# Designing a minibinder for ribonuclease VapC

The target is the bacterial ribonuclease VapC.

Target sequence: MTGSSNFLLDTNIISALFKGEKTIADRIDNADEVYIPVIVLGELYYGARYSTNVQKNIDNINRLVQTYEVLNSNQETASIYGEIKASLRKKGKPIPENDIWIATIAKQYQLTLVTRDRHFNEIDALLTAKW

Starting binder sequence: LSIKRKDLKGANSRTGESLFLFLMLLSAGVSLETALDFLASSIKKADSSELKEKLEEAYSKVEKNKDPSKYEKIFEKILQ

All structures and binding outcomes here are computed predictions, not laboratory measurements.

## 1. Positions 13 and 45

Q: The binder's serine 13 and lysine 45, neither in steady contact with the target, both change to arginine. Does this variant attach better?

A: Yes, it is predicted to attach better and becomes the running best. Arg13 forms a salt bridge with target Glu33, while Arg45 finds no lasting partner. The pose also shifts, so neither mutation can take sole credit.

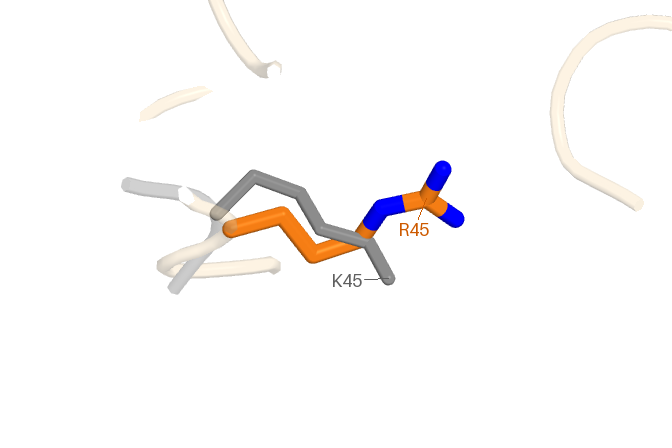
Lysine 45 to arginine, old side chain gray and new orange, with no target residue (blue in other close-ups) near enough to draw. Each close-up shows one of several predicted models, with close polar atoms joined by dashes; the text counts only contacts that most of the models share.

## 2. Position 13

Q: Following arginine 13 to lysine, at the bridge to target Glu33, how does binding compare with the running best?

A: Predicted binding is comparable, and Arg13 stays. Lys13 only grazes target Thr67, suggesting that the bridge is dispensable.

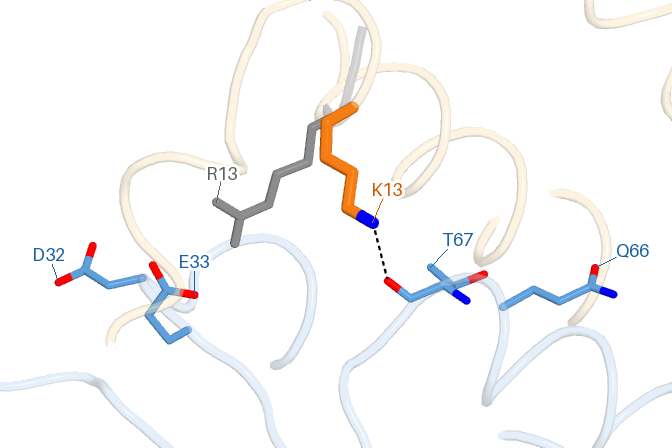
Arginine 13 to lysine, with target Glu33 and Thr67.

## 3. Positions 27 and 70

Q: Binder Ser27 makes a backbone hydrogen bond to target Lys56, and binder Lys70 brushes target Asp59 and Arg63. Briefly: serine 27 to glutamine, lysine 70 to serine, and binding?

A: Little predicted effect, so neither is kept. Gln27 rests against target Lys56 and hydrogen-bonds to Asn60, perhaps an even trade. Ser70 makes no steady contact.

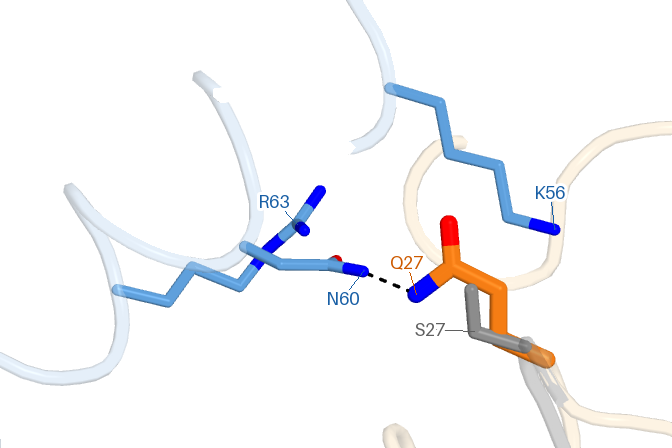
Serine 27 to glutamine, with target Lys56, Asn60 and Arg63.

## 4. Positions 20 and 21

Q: Binder Phe20 lies against target Leu17, Arg63, Leu64, Thr67 and Tyr68; its neighbour Leu21 meets target Leu17, Ala25, Ile28 and Asp29. Does changing phenylalanine 20 and leucine 21 to valine improve attachment?

A: No, predicted attachment is far weaker, and the variant is dropped. Val20 retains only target Arg63, and Val21 only target Ala25. Valine is probably too short to cover this largely hydrophobic patch, and it suits helices less well.

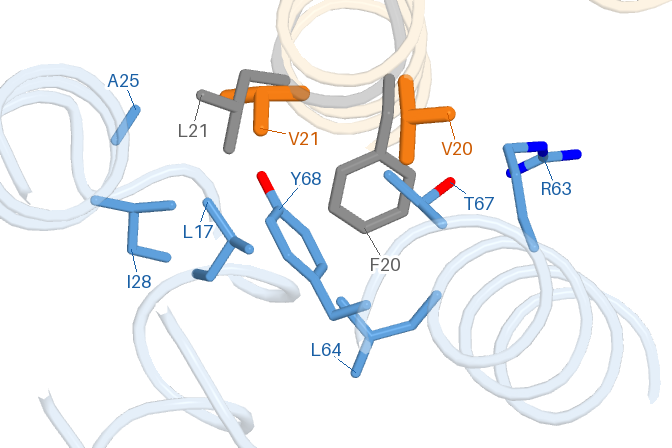
Phenylalanine 20 and leucine 21 to valine, with target Leu17, Ile28, Leu64 and Tyr68.

## 5. Position 24

Q: Binder Met24 nestles against target Leu17, Phe18 and Asn60. Following methionine 24 to aspartate, how does binding compare?

A: It is predicted to be far worse, so Met24 stays. The variant cannot be placed reliably on the target, plausibly because burying a charge beside leucine and phenylalanine is costly.

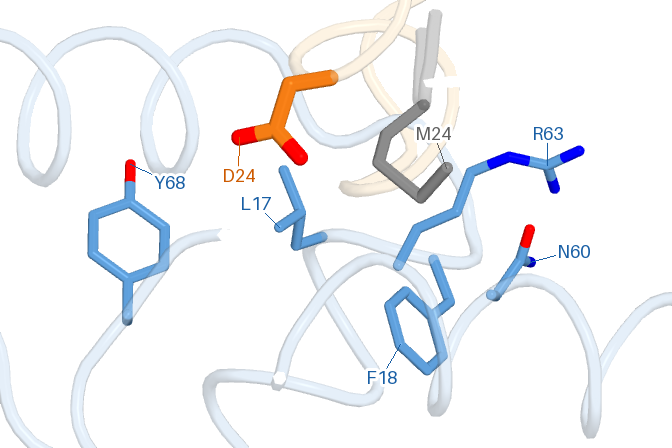
Methionine 24 to aspartate, overlaid on the earlier pose, with target Leu17, Phe18 and Asn60.

## 6. Position 47

Q: Asp47, in a binder loop, has no steady target contact. Briefly: aspartate 47 to lysine and binding?

A: Predicted binding improves greatly, giving a new running best. Lys47 has no stable partner either, so its contacts do not explain the gain. Elsewhere, binder Arg5 and Ser18 gain hydrogen bonds to target Thr67 and Asp29, respectively. The charge reversal may suit the target's acidic residues at a distance.

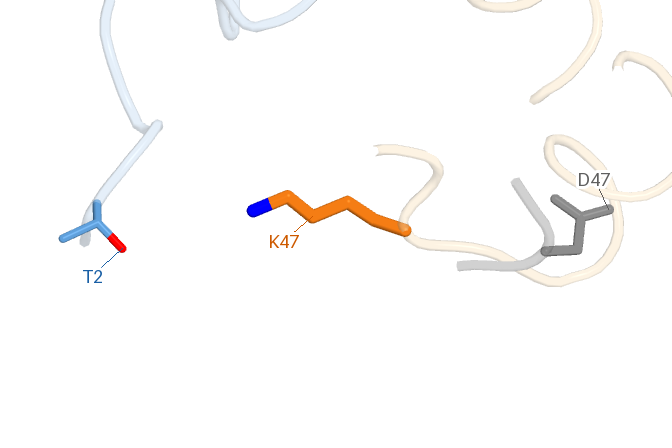
Aspartate 47 to lysine, the old binder overlaid on the new pose, with target Thr2.

## 7. Positions 25 and 45

Q: Binder Leu25 covers target Gly20, Lys22 and Ala25, and binder Arg45 now forms salt bridges with target Asp26 and Asp29. After leucine 25 and arginine 45 change to asparagine, is attachment better?

A: No, modelled attachment is weaker, and neither is kept. Asn25 only skims target Ala25, and Asn45 target Asn30. Lost packing, lost charge pairing or both could be responsible.

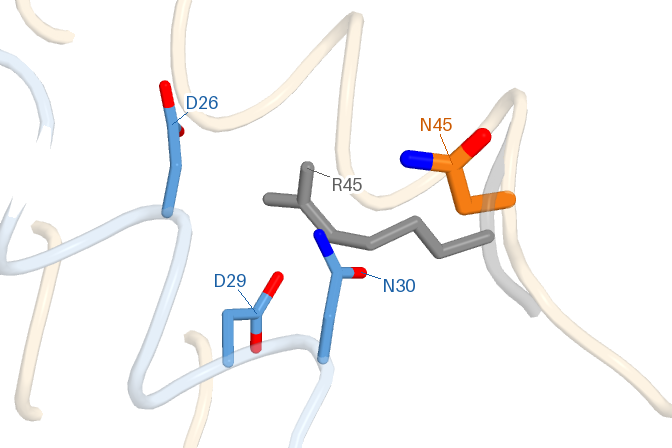
Arginine 45 to asparagine, with target Asp26, Asp29 and Asn30.

## 8. Positions 17 and 53

Q: Binder Glu17 leans on target Thr67 and Tyr68, near the like-charged Glu33; binder Glu53 has no steady contact. Following glutamate 17 to glutamine and glutamate 53 to lysine, how does binding compare?

A: It is computed to be similar, and the running best stands. Gln17 preserves the packing, and Lys53 stays unengaged. Any relief from repulsion may be offset by binder Arg5 losing bonds to target Glu33 and Thr67.

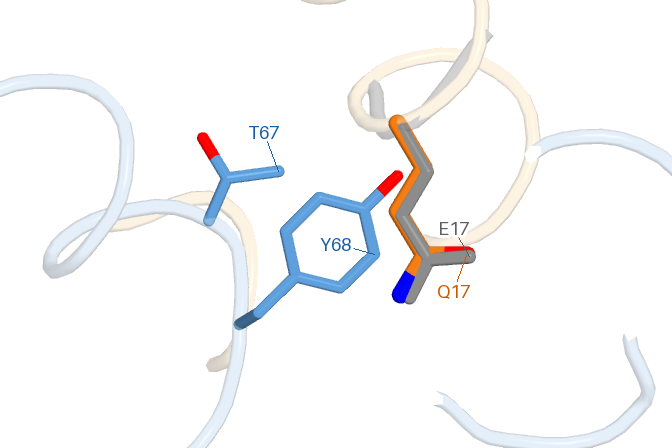
Glutamate 17 to glutamine, with target Thr67 and Tyr68.

## 9. Positions 20 and 28

Q: Binder Phe20 contacts target Arg63, Leu64, Thr67 and Tyr68, and binder Ala28 touches target Lys19. Briefly: phenylalanine 20 to leucine, alanine 28 to tyrosine, and binding?

A: Predicted binding is severely impaired, and both are dropped. Leu20 keeps only target Thr67. Tyr28 reaches target Leu17, Phe18 and Asn60, while binder Met24 loses target Leu17. The missing ring at 20 and crowding from 28 may both contribute.

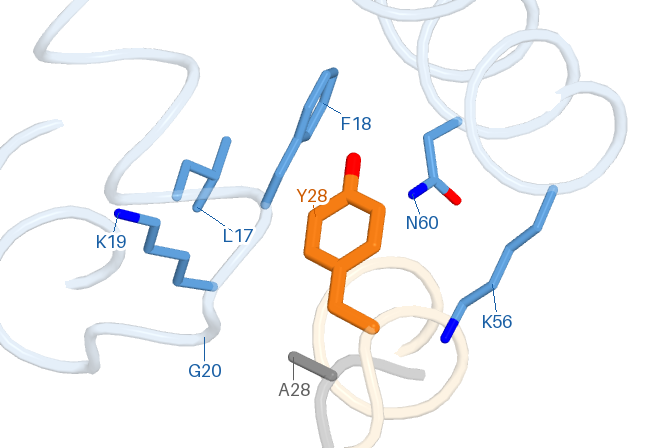
Alanine 28 to tyrosine, with target Leu17, Phe18, Lys19 and Asn60.

## 10. Position 24

Q: Does methionine 24 to glutamine, beside target Leu17, Phe18 and Asn60, make the binder attach better?

A: No, it is expected to attach about as before, and Met24 stays. Gln24 still meets target Leu17 and Phe18. Unlike aspartate, glutamine is neutral and close to methionine in length, which probably explains the tolerance.

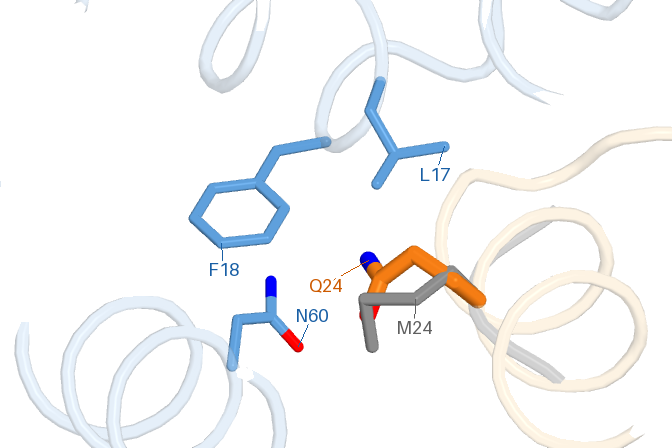
Methionine 24 to glutamine, with target Leu17, Phe18 and Asn60.

## 11. Positions 14 and 28

Q: Binder Arg14 hydrogen-bonds to the backbone of target Asp29, and binder Ala28 touches target Lys19. Following arginine 14 to tryptophan and alanine 28 to threonine, how does binding compare?

A: It is predicted to be worse, so neither is kept. Trp14 gives up the hydrogen bond and lies against target Asp32; Thr28 contacts target Phe18, Lys19 and Gly20. The lost bond or the extra bulk at 28 may be the cost.

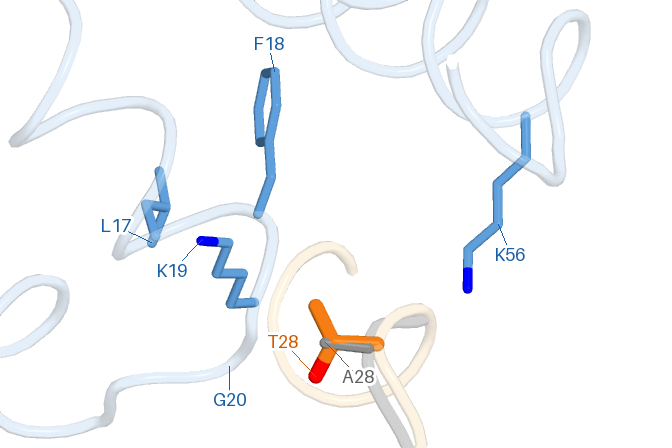
Alanine 28 to threonine, with target Phe18, Lys19 and Gly20.

## 12. Position 27

Q: Binder Ser27 bonds through its backbone to target Lys56. Briefly: serine 27 to leucine and binding?

A: No appreciable predicted effect, and Ser27 stays. Leu27 makes the same hydrogen bond, which presumably depends little on the side chain.

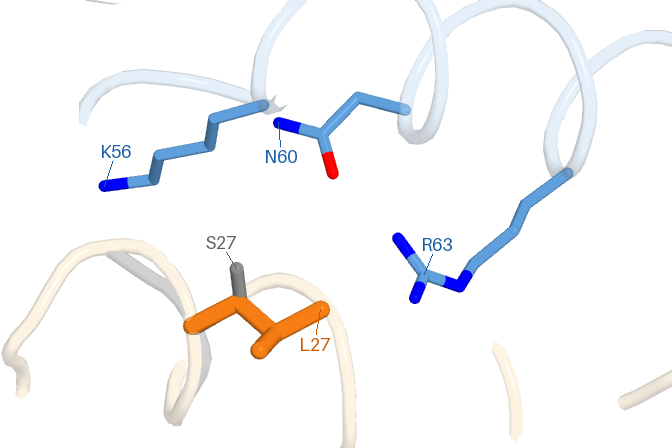
Serine 27 to leucine, with target Lys56, Asn60 and Arg63.

## 13. Positions 17 and 70

Q: Binder Glu17 rests on target Thr67 and Tyr68, while binder Lys70 now lacks steady contact. After glutamate 17 to glutamine and lysine 70 to isoleucine, is attachment better?

A: No, modelled attachment is about the same, and neither is kept. Gln17 holds the packing, and Ile70 finds no partner. Binder Arg5 again loses bonds to target Glu33 and Thr67, apparently at little net cost.

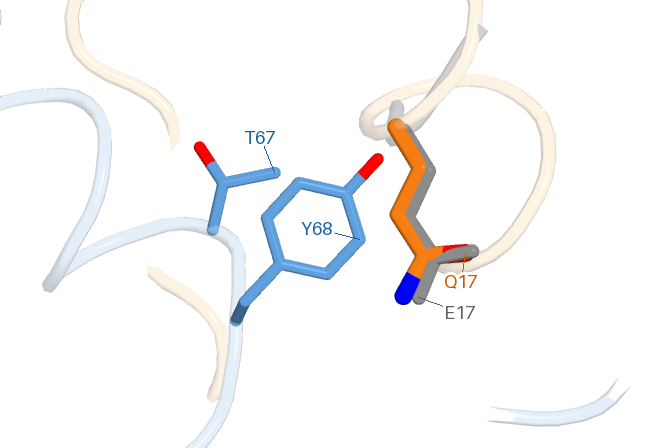
Glutamate 17 to glutamine, with target Thr67 and Tyr68.

## 14. Positions 27 and 72

Q: Binder Ser27 bonds to target Lys56, and binder Glu72 forms a salt bridge with target Arg63. Following serine 27 to glutamine and glutamate 72 to leucine, how does binding compare?

A: Predicted binding is comparable, leaving the running best unchanged. Gln27 keeps the backbone bond, while Leu72 hardly reaches target Arg63, so that bridge seems to contribute little.

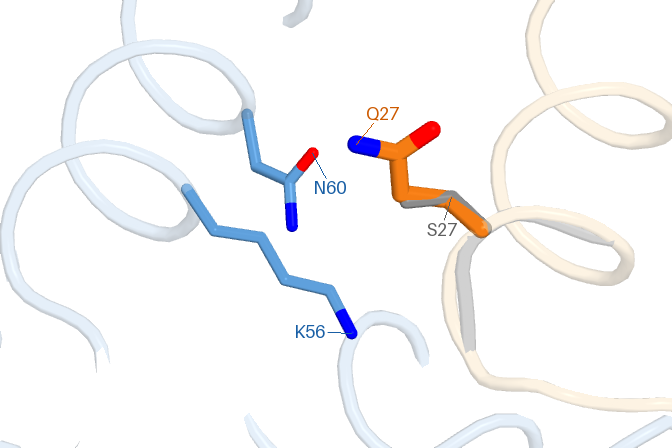
Serine 27 to glutamine, with target Lys56 and Asn60.

## 15. Positions 25 and 47

Q: Binder Leu25 covers target Gly20, Lys22 and Ala25; binder Lys47 has no steady contact. Briefly: leucine 25 to glycine, lysine 47 to alanine, and binding?

A: Predicted binding falls sharply, and both are dropped. Neither new residue holds a target contact. Glycine removes packing and may loosen the helix, but losing the positive charge at 47 could also matter.

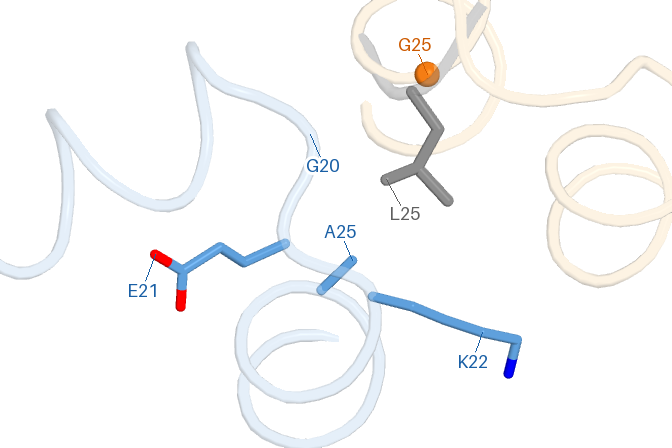
Leucine 25 to glycine, with target Gly20, Lys22 and Ala25.

## 16. Positions 1 and 5

Q: Binder Leu1 grazes target Gln66. Binder Arg5 bonds with target Glu33 and the backbones of Gln66 and Thr67, and lies against Thr67 and Tyr68. After leucine 1 to methionine and arginine 5 to valine, is attachment better?

A: Yes, predicted attachment improves, making this the running best. Met1 only brushes target Arg63. Val5 keeps the backbone bond to target Gln66 and the packing against Thr67, while binder Lys6 gains hydrogen bonds to the backbones of target Val65 and Gln66. Closer backbone pairing may explain the gain, though neither mutation is tested alone.

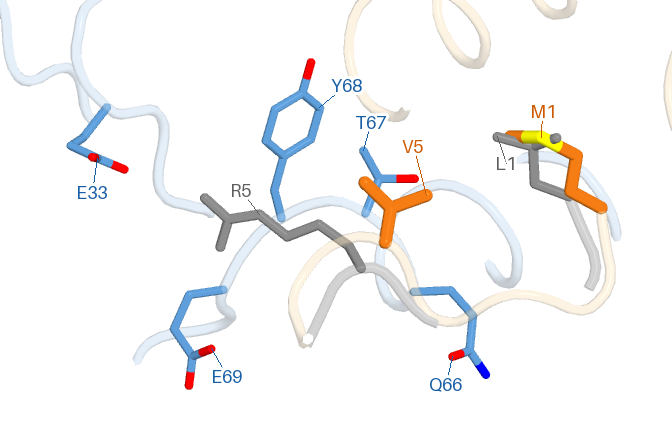
Arginine 5 to valine and leucine 1 to methionine, with target Glu33, Gln66 and Thr67.

## 17. Position 24

Q: Following methionine 24 to arginine, at the contact with target Leu17, Phe18 and Asn60, how does binding compare?

A: It is predicted to be far worse, so Met24 stays. Arg24 makes no lasting contact, and binder Arg13 loses its bridge to target Glu33. This hydrophobic spot appears to reject either charge.

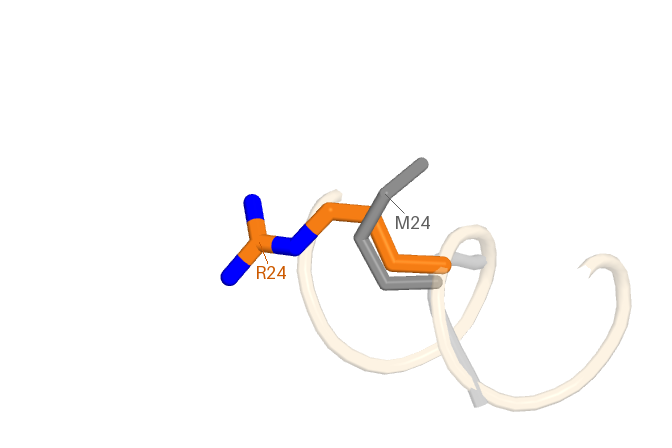
Methionine 24 to arginine, the old binder overlaid on the new pose, with no target residue near enough to draw.

## What the predictions favor

Variant 16 is best overall, with a confidently modelled interface and far better predicted binding than the start. It carries leucine 1 to methionine, arginine 5 to valine, serine 13 to arginine, lysine 45 to arginine and aspartate 47 to lysine.

Final binder sequence: MSIKVKDLKGANRRTGESLFLFLMLLSAGVSLETALDFLASSIKRAKSSELKEKLEEAYSKVEKNKDPSKYEKIFEKILQ

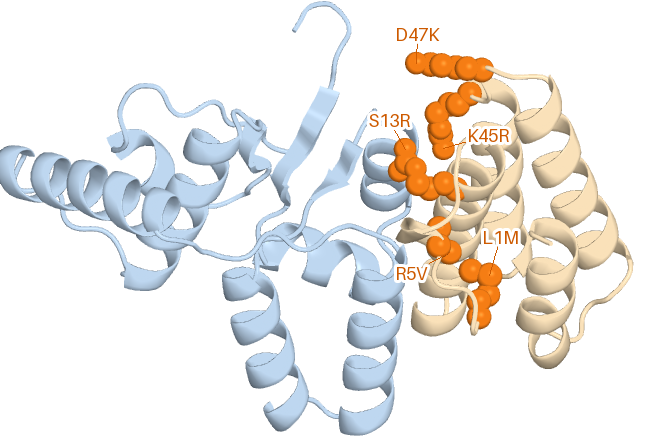
The final complex, target pale blue and binder pale orange, with side chains that differ from the start as orange spheres.

The predictions favor a hydrophobic face on the binder's first helix: large side chains at Phe20, Leu21 and Leu25, beside a small Ala28, although these preferences come from paired mutations. Position 24 suits a long, neutral residue such as methionine or glutamine.

Around that face, they favor lysine over aspartate at 47, probably Arg45 facing target Asp26 and Asp29, and backbone pairing of binder residues 5 and 6 with target Gln66. Binder positions 17, 27, 53, 70 and 72 tolerate the substitutions tried. The predictions argue against charge at 24, shrinking the hydrophobic anchors and, less certainly, enlarging 28 or replacing Arg14.